# Designing a minibinder for a Variovorax BPSL0761 family protein

Target, a BPSL0761 family protein from Variovorax: MTTPYERTRAILHTREFLEELQSVQKSPDLPDTLRRRAKALARHYPESWHVHQMHAHMPAFFDPPDSVSGDP

Starting binder: GKKKSKKSKKFKKFLKRAKEAFKDHQKFEKEFAKKFAKLRKKVKKAKKKKKDDDKDEEVEKLEKLLKLFKKYFKGGGDINELIKELMYVIANN

Folding the sequences together gives this model.
Amino acid sequence: MTTPYERTRAILHTREFLEELQSVQKSPDLPDTLRRRAKALARHYPESWHVHQMHAHMPAFFDPPDSVSGDP
Amino acid sequence: GKKKSKKSKKFKKFLKRAKEAFKDHQKFEKEFAKKFAKLRKKVKKAKKKKKDDDKDEEVEKLEKLLKLFKKYFKGGGDINELIKELMYVIANN
């Protein structure tokens, strides 16, 4: 069973992964096919503002996006 | 050519996010599917009762969110397969 924090984190970390896979700087030496697939998936994957809306409408199911630590 | 040297902190962080995304997704997939099914039912029921006018467009916004999750969920293996392929590429290079 997952918590609202874990669900929000899952979405935000997946979004970040898709964005980082598109960046040659952050993920060097990877095939372009992976980057293109990441781009295609990211076009429809929730952004931080979408997670904010998910929390606003389903507060017991999602935490707000700013509750997830971005990083040091 | 393949470089075995320790990559930058950015690449290590990228790999950590990829592994975390995979674990997080696998961990909540059942719970997410259950909640998603309940939400679909709720929205369907609300629309069936002859939506008088969305009181404040909340049903419309939930439908938008369901569409995002439906695309994600219908292609749901696509992200998992992308992560698996990535791990394979890294292991073989």

All structures and binding changes here are computed predictions, not measurements.

## 1. F11Q, F14T, A18G

With F11Q, F14T and A18G in the binder's first helix, predicted binding improves greatly. Q11 trades packing on target S27 and P28 for a hydrogen bond to the P28 backbone. The smaller binder T14 gives up target L21, S27 and L30, keeps F17 and E20, and hydrogen-bonds to E20. G18 only grazes target F17. Less bulk may let the helix seat better, though no replacement is tested alone. This variant becomes the parent, the design carried forward.

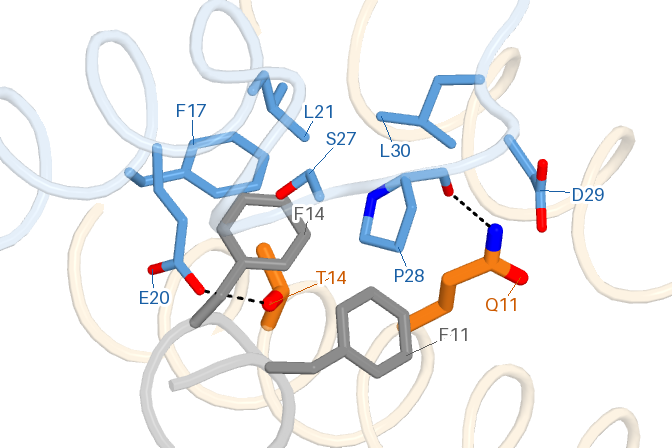
F14T and F11Q near target F17, E20 and P28, with old side chains gray, new ones orange and target residues blue. These views use one predicted model apiece and draw its polar contacts as dashes; some don't hold up in repeat predictions, and the text doesn't count them.

## 2. D78M, E85V

D78M with E85V, in the second helix, probably binds far more loosely than the parent. No reliable bound structure emerges. In the parent, D78 lies against target L41, while E85 touches L34 and forms a salt bridge with R37, which valine cannot make.

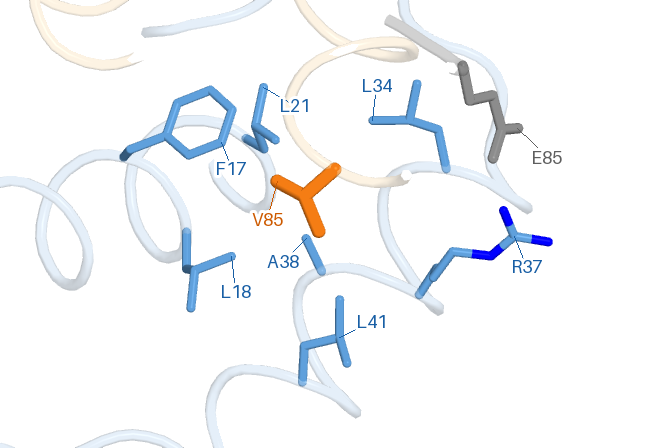
E85V laid onto the parent's pose, near target L34 and R37.

## 3. F28Y, F69G, F73Y

The F28Y, F69G, F73Y variant performs far worse than the parent in prediction. Y28 gains a hydrogen bond to the target R7 backbone but loses I11 and F62. Glycine at 69 all but abandons target M54 and F62, and may also loosen the helix. Position 73 has no stable contact either way. Lost hydrophobic packing plausibly outweighs the new bond.

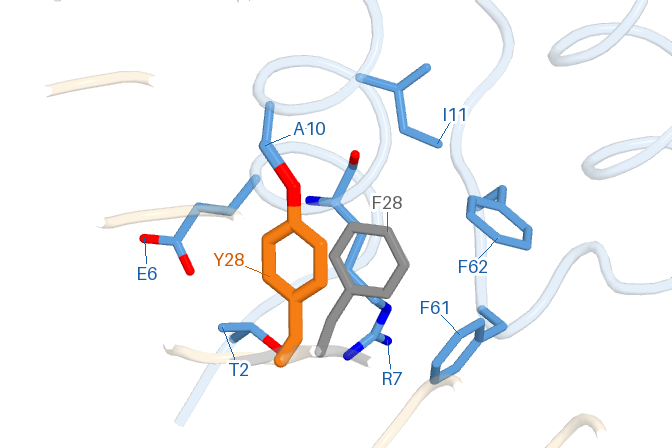
F28Y near target R7, I11 and F62.

## 4. T14H, E31D, L82Y

For T14H, E31D and L82Y, the prediction is much reduced binding. The placement is too uncertain to read contacts. The parent's L82 nestles among target L21, L34, R37, A38 and L41, where tyrosine may be too large. The other replacements could disturb binder T14's hydrogen bond to target E20 and binder E31's salt bridge to R7.

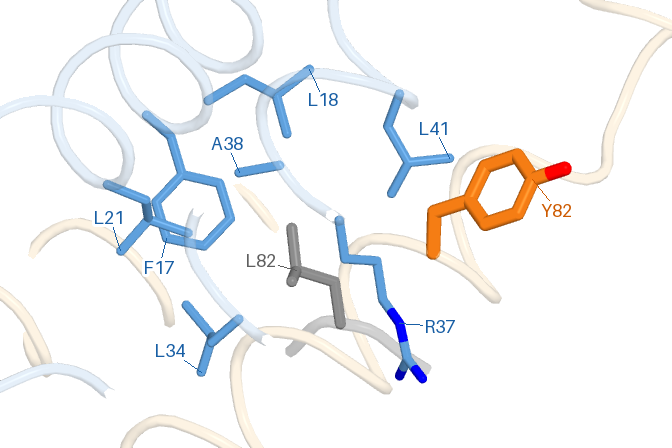
L82Y laid onto the parent's pose, among target L21, L34, A38 and L41.

## 5. E31D, Y72L, I79V

Introducing E31D, Y72L and I79V decreases predicted affinity. The shorter D31 loses the salt bridge to target R7, a possible cause. L72 keeps target Y45 and P46 and adds I11, while V79 adds target T14 and L18. Touching more residues need not mean a better fit.

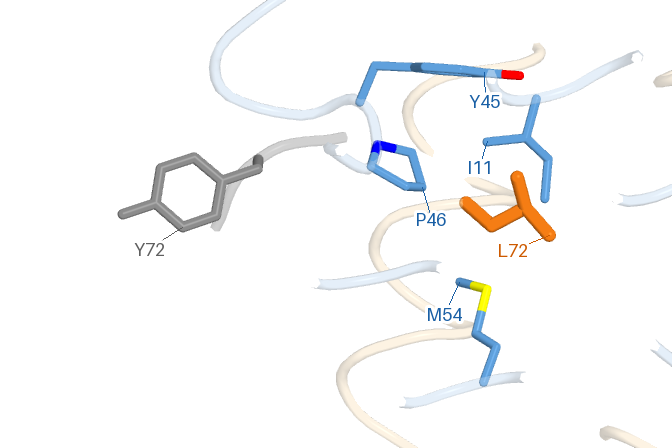
Y72L near target I11, Y45 and P46, with the old binder laid onto the new pose.

## 6. F32Y, D52S

With F32Y and D52S, we expect much stronger binding than the parent's. In the first helix, residue 32 moves from target M58 and F61 to F61 and F62, remaining an aromatic among aromatics. Binder H25 gains packing on target I11, and binder L39 on H57. Loop residue 52 has no lasting contact before or after, but an indirect effect cannot be excluded. This variant is the new parent.

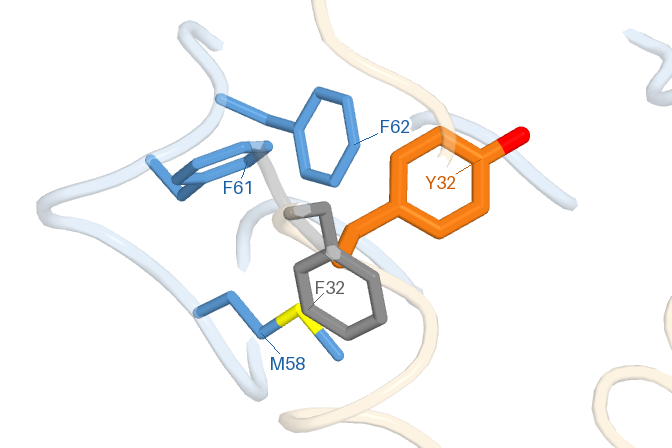
F32Y beside target M58, F61 and F62.

## 7. H25L, E31D, K55T

When H25L, E31D and K55T enter this parent, modelled binding weakens sharply. H25, in the first helix, packs against target I11 and Y45 and hydrogen-bonds to Y45. Leucine cannot make that bond and only brushes the surface. D31 shifts from target F61 to M1 and T2, while loop position 55 stays out of contact.

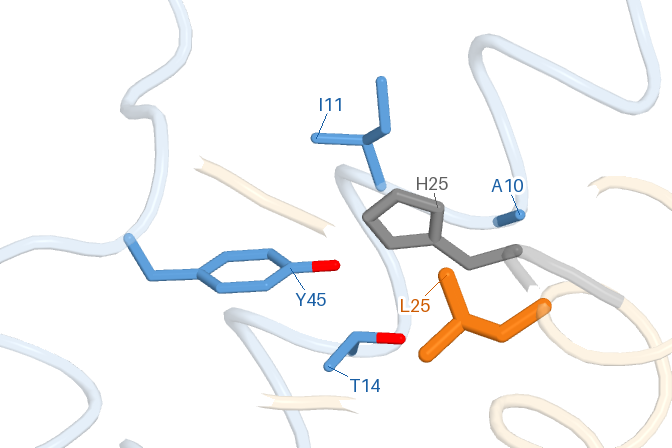
H25L near target I11 and Y45.

## 8. E31D, F69M

E31D with F69M is probably far looser than the parent. D31 again leaves target F61, and M69 keeps M54 but exchanges P46 for F62. A flexible methionine may fill this hydrophobic patch less well than a rigid ring.

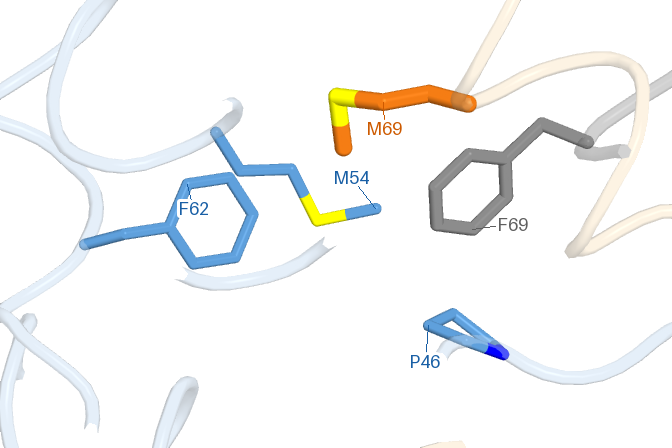
F69M among target P46, M54 and F62.

## 9. K10E, Y32E, L62I

The K10E, Y32E, L62I variant fares far worse in prediction. It has no dependable pose. In the parent, K10 skims target Q25 and K26, and L62 rests on H57. Y32E looks the most disruptive, since it offers a charge to target F61 and F62 in place of a ring.

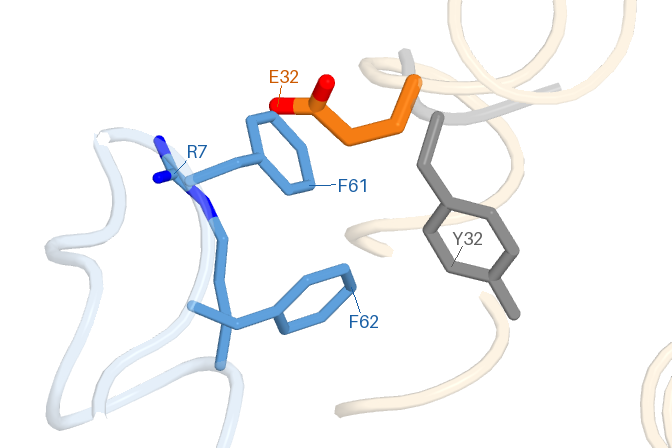
Y32E laid onto the parent's pose, near target F61 and F62.

## 10. H25L, K35Q, G75I

For H25L, K35Q and G75I, the computed result is a large drop in binding. L25 again lacks the hydrogen bond to target Y45 and the packing on I11. Q35 keeps target F61 but loses M58. I75 adds packing on target L41 and Y45, apparently without compensating.

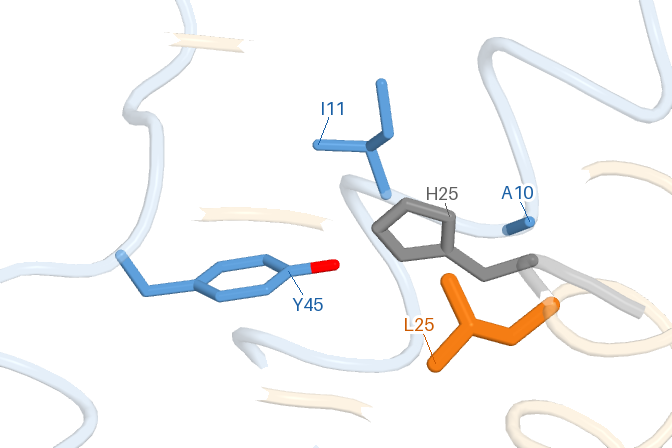
H25L beside target A10, I11 and Y45.

## 11. E31D, I79V

Introducing E31D and I79V greatly lowers predicted affinity. D31 trades target F61 for M1 and T2. Valine, one carbon smaller than isoleucine, loses firm packing on target L41 and Y45. Both replacements shorten a side chain, so reach may matter even when the chemistry is conserved.

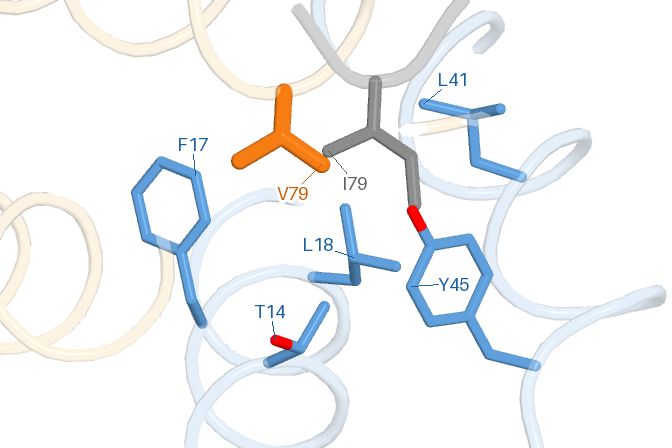
I79V near target L41 and Y45.

## 12. K35Q, G75I, E85D

With K35Q, G75I and E85D, expected binding is weaker than the parent's. Q35 and I75 behave as in variant 10, and D85 keeps the salt bridge to target R37 but leaves L34. The decline is milder than in variant 10, consistent with H25L costing more than E85D.

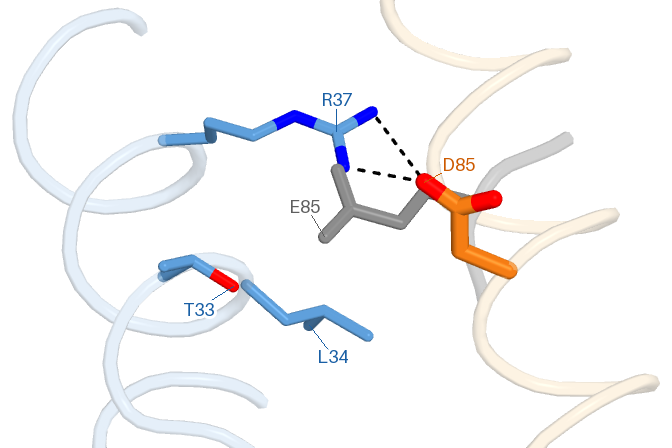
E85D near target L34 and R37.

## 13. T14R, G18I, L65T

When T14R, G18I and L65T are introduced, predicted binding falls steeply. No trustworthy complex results. Larger side chains at binder 14 and 18 may crowd target F17, although the starting design accommodates phenylalanine at 14. Threonine also offers less hydrophobic surface than L65, which lies against target H50, Q53 and M54.

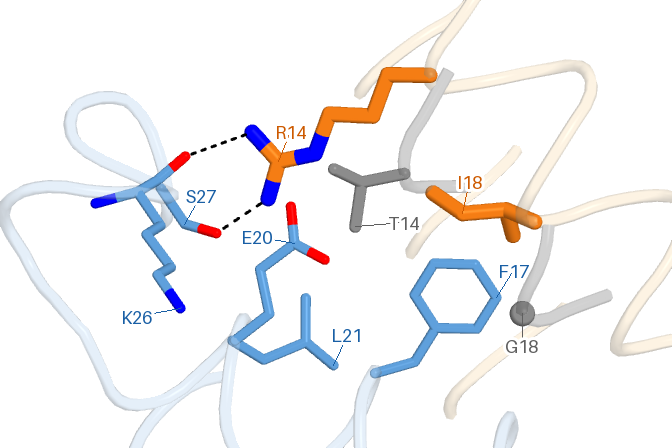
T14R and G18I near target F17 and E20.

## 14. F28L, Y32E, L65I

F28L, Y32E and L65I together probably bind much more loosely. The pose is again uncertain. The parent's F28 spans target R7, A10, I11, F61 and F62, so this variant removes two rings facing the same phenylalanine pair. Isoleucine's different branching may also fit poorly at 65.

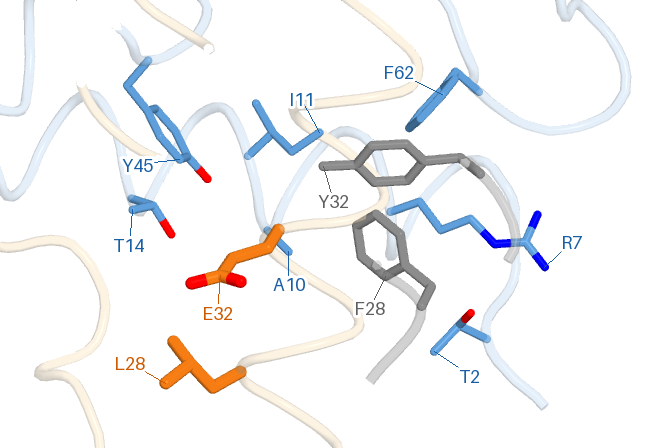
F28L and Y32E laid onto the parent's pose, near target R7, I11 and F62.

## 15. K64M, L65H, K71N

The K64M, L65H, K71N variant performs much worse in prediction. M64 loses target W49 and N71 loses H44, rings that lysine's long chain can lie against. H65 leaves target H50, Q53 and M54 for M58. This stretch of the second helix seems to lose its grip.

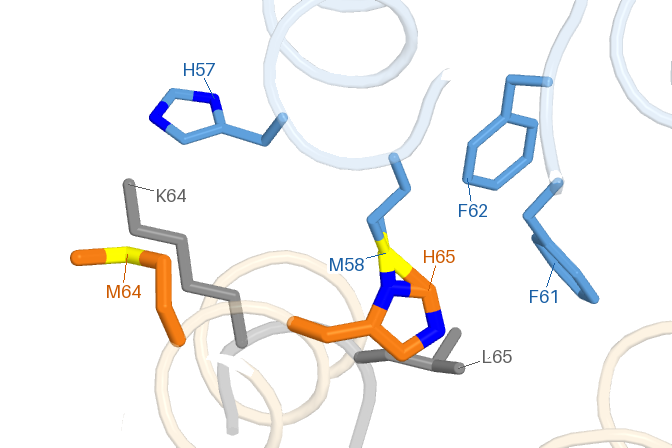
L65H and K64M near target H57 and M58, with the old binder laid onto the new pose.

## 16. H25L, K27A

For H25L with K27A, the forecast is greatly reduced binding. The binder shifts, and L25 once more loses the hydrogen bond to target Y45. K27 has no persistent contact to lose, which points toward H25L without isolating it.

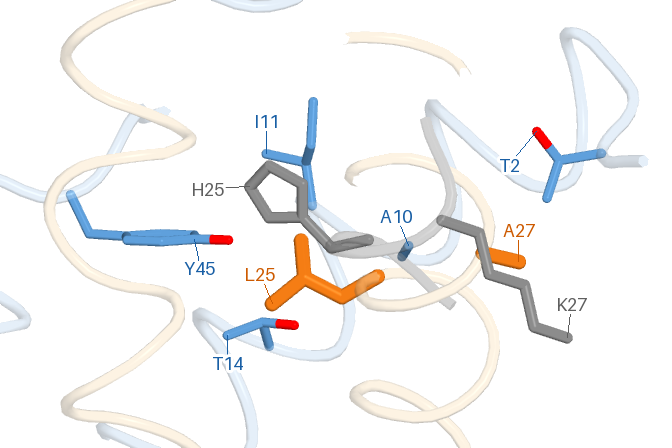
H25L and K27A near target T2, I11 and Y45.

## 17. I79V, V89F

Introducing I79V and V89F sharply decreases computed affinity. F89 extends beyond target P31 to L30 and L34, but V79 again loses its hold on L41 and Y45. Binder H25 and F28 also lose target I11 and F62, respectively, so the cost may spread across the interface.

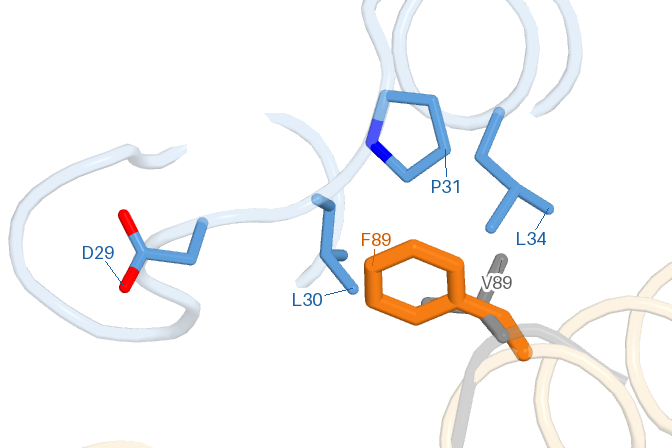
V89F beside target L30, P31 and L34.

## What the predictions favor

Variant 6 is the best overall, carrying F11Q, F14T, A18G, F32Y and D52S, with predicted binding far stronger than the starting design's.

Final binder: GKKKSKKSKKQKKTLKRGKEAFKDHQKFEKEYAKKFAKLRKKVKKAKKKKKSDDKDEEVEKLEKLLKLFKKYFKGGGDINELIKELMYVIANN

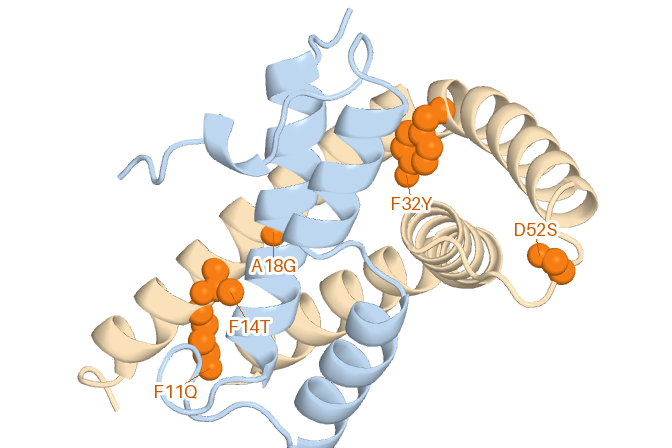
The final complex, with the target pale blue, the binder pale orange and side chains that differ from the start as orange spheres.

Because the replacements come in groups, preferences at single positions are inferences.

On the binder's first helix, the predictions favor a polar Q11 by the target's P28 backbone and small residues at 14 and 18 over target F17. Further along, they favor H25 hydrogen-bonding to target Y45, aromatic F28 and Y32 against target F61 and F62, and long side chains at E31 and K35.

On the second helix, they favor hydrophobic L65 and F69 over target M54, I79 against L41 and Y45, and L82 in the pocket around L21, L34 and A38. Binder E85 pairs with target R37, while binder K64 and K71 lie against target W49 and H44.

The predictions disfavor a charge at binder 32, leucine at 25, shortening at 31 or 79, and extra bulk at 14, 18 or 82. This target appears to want closely fitted hydrophobic side chains, with polar groups placed where they can reach a partner.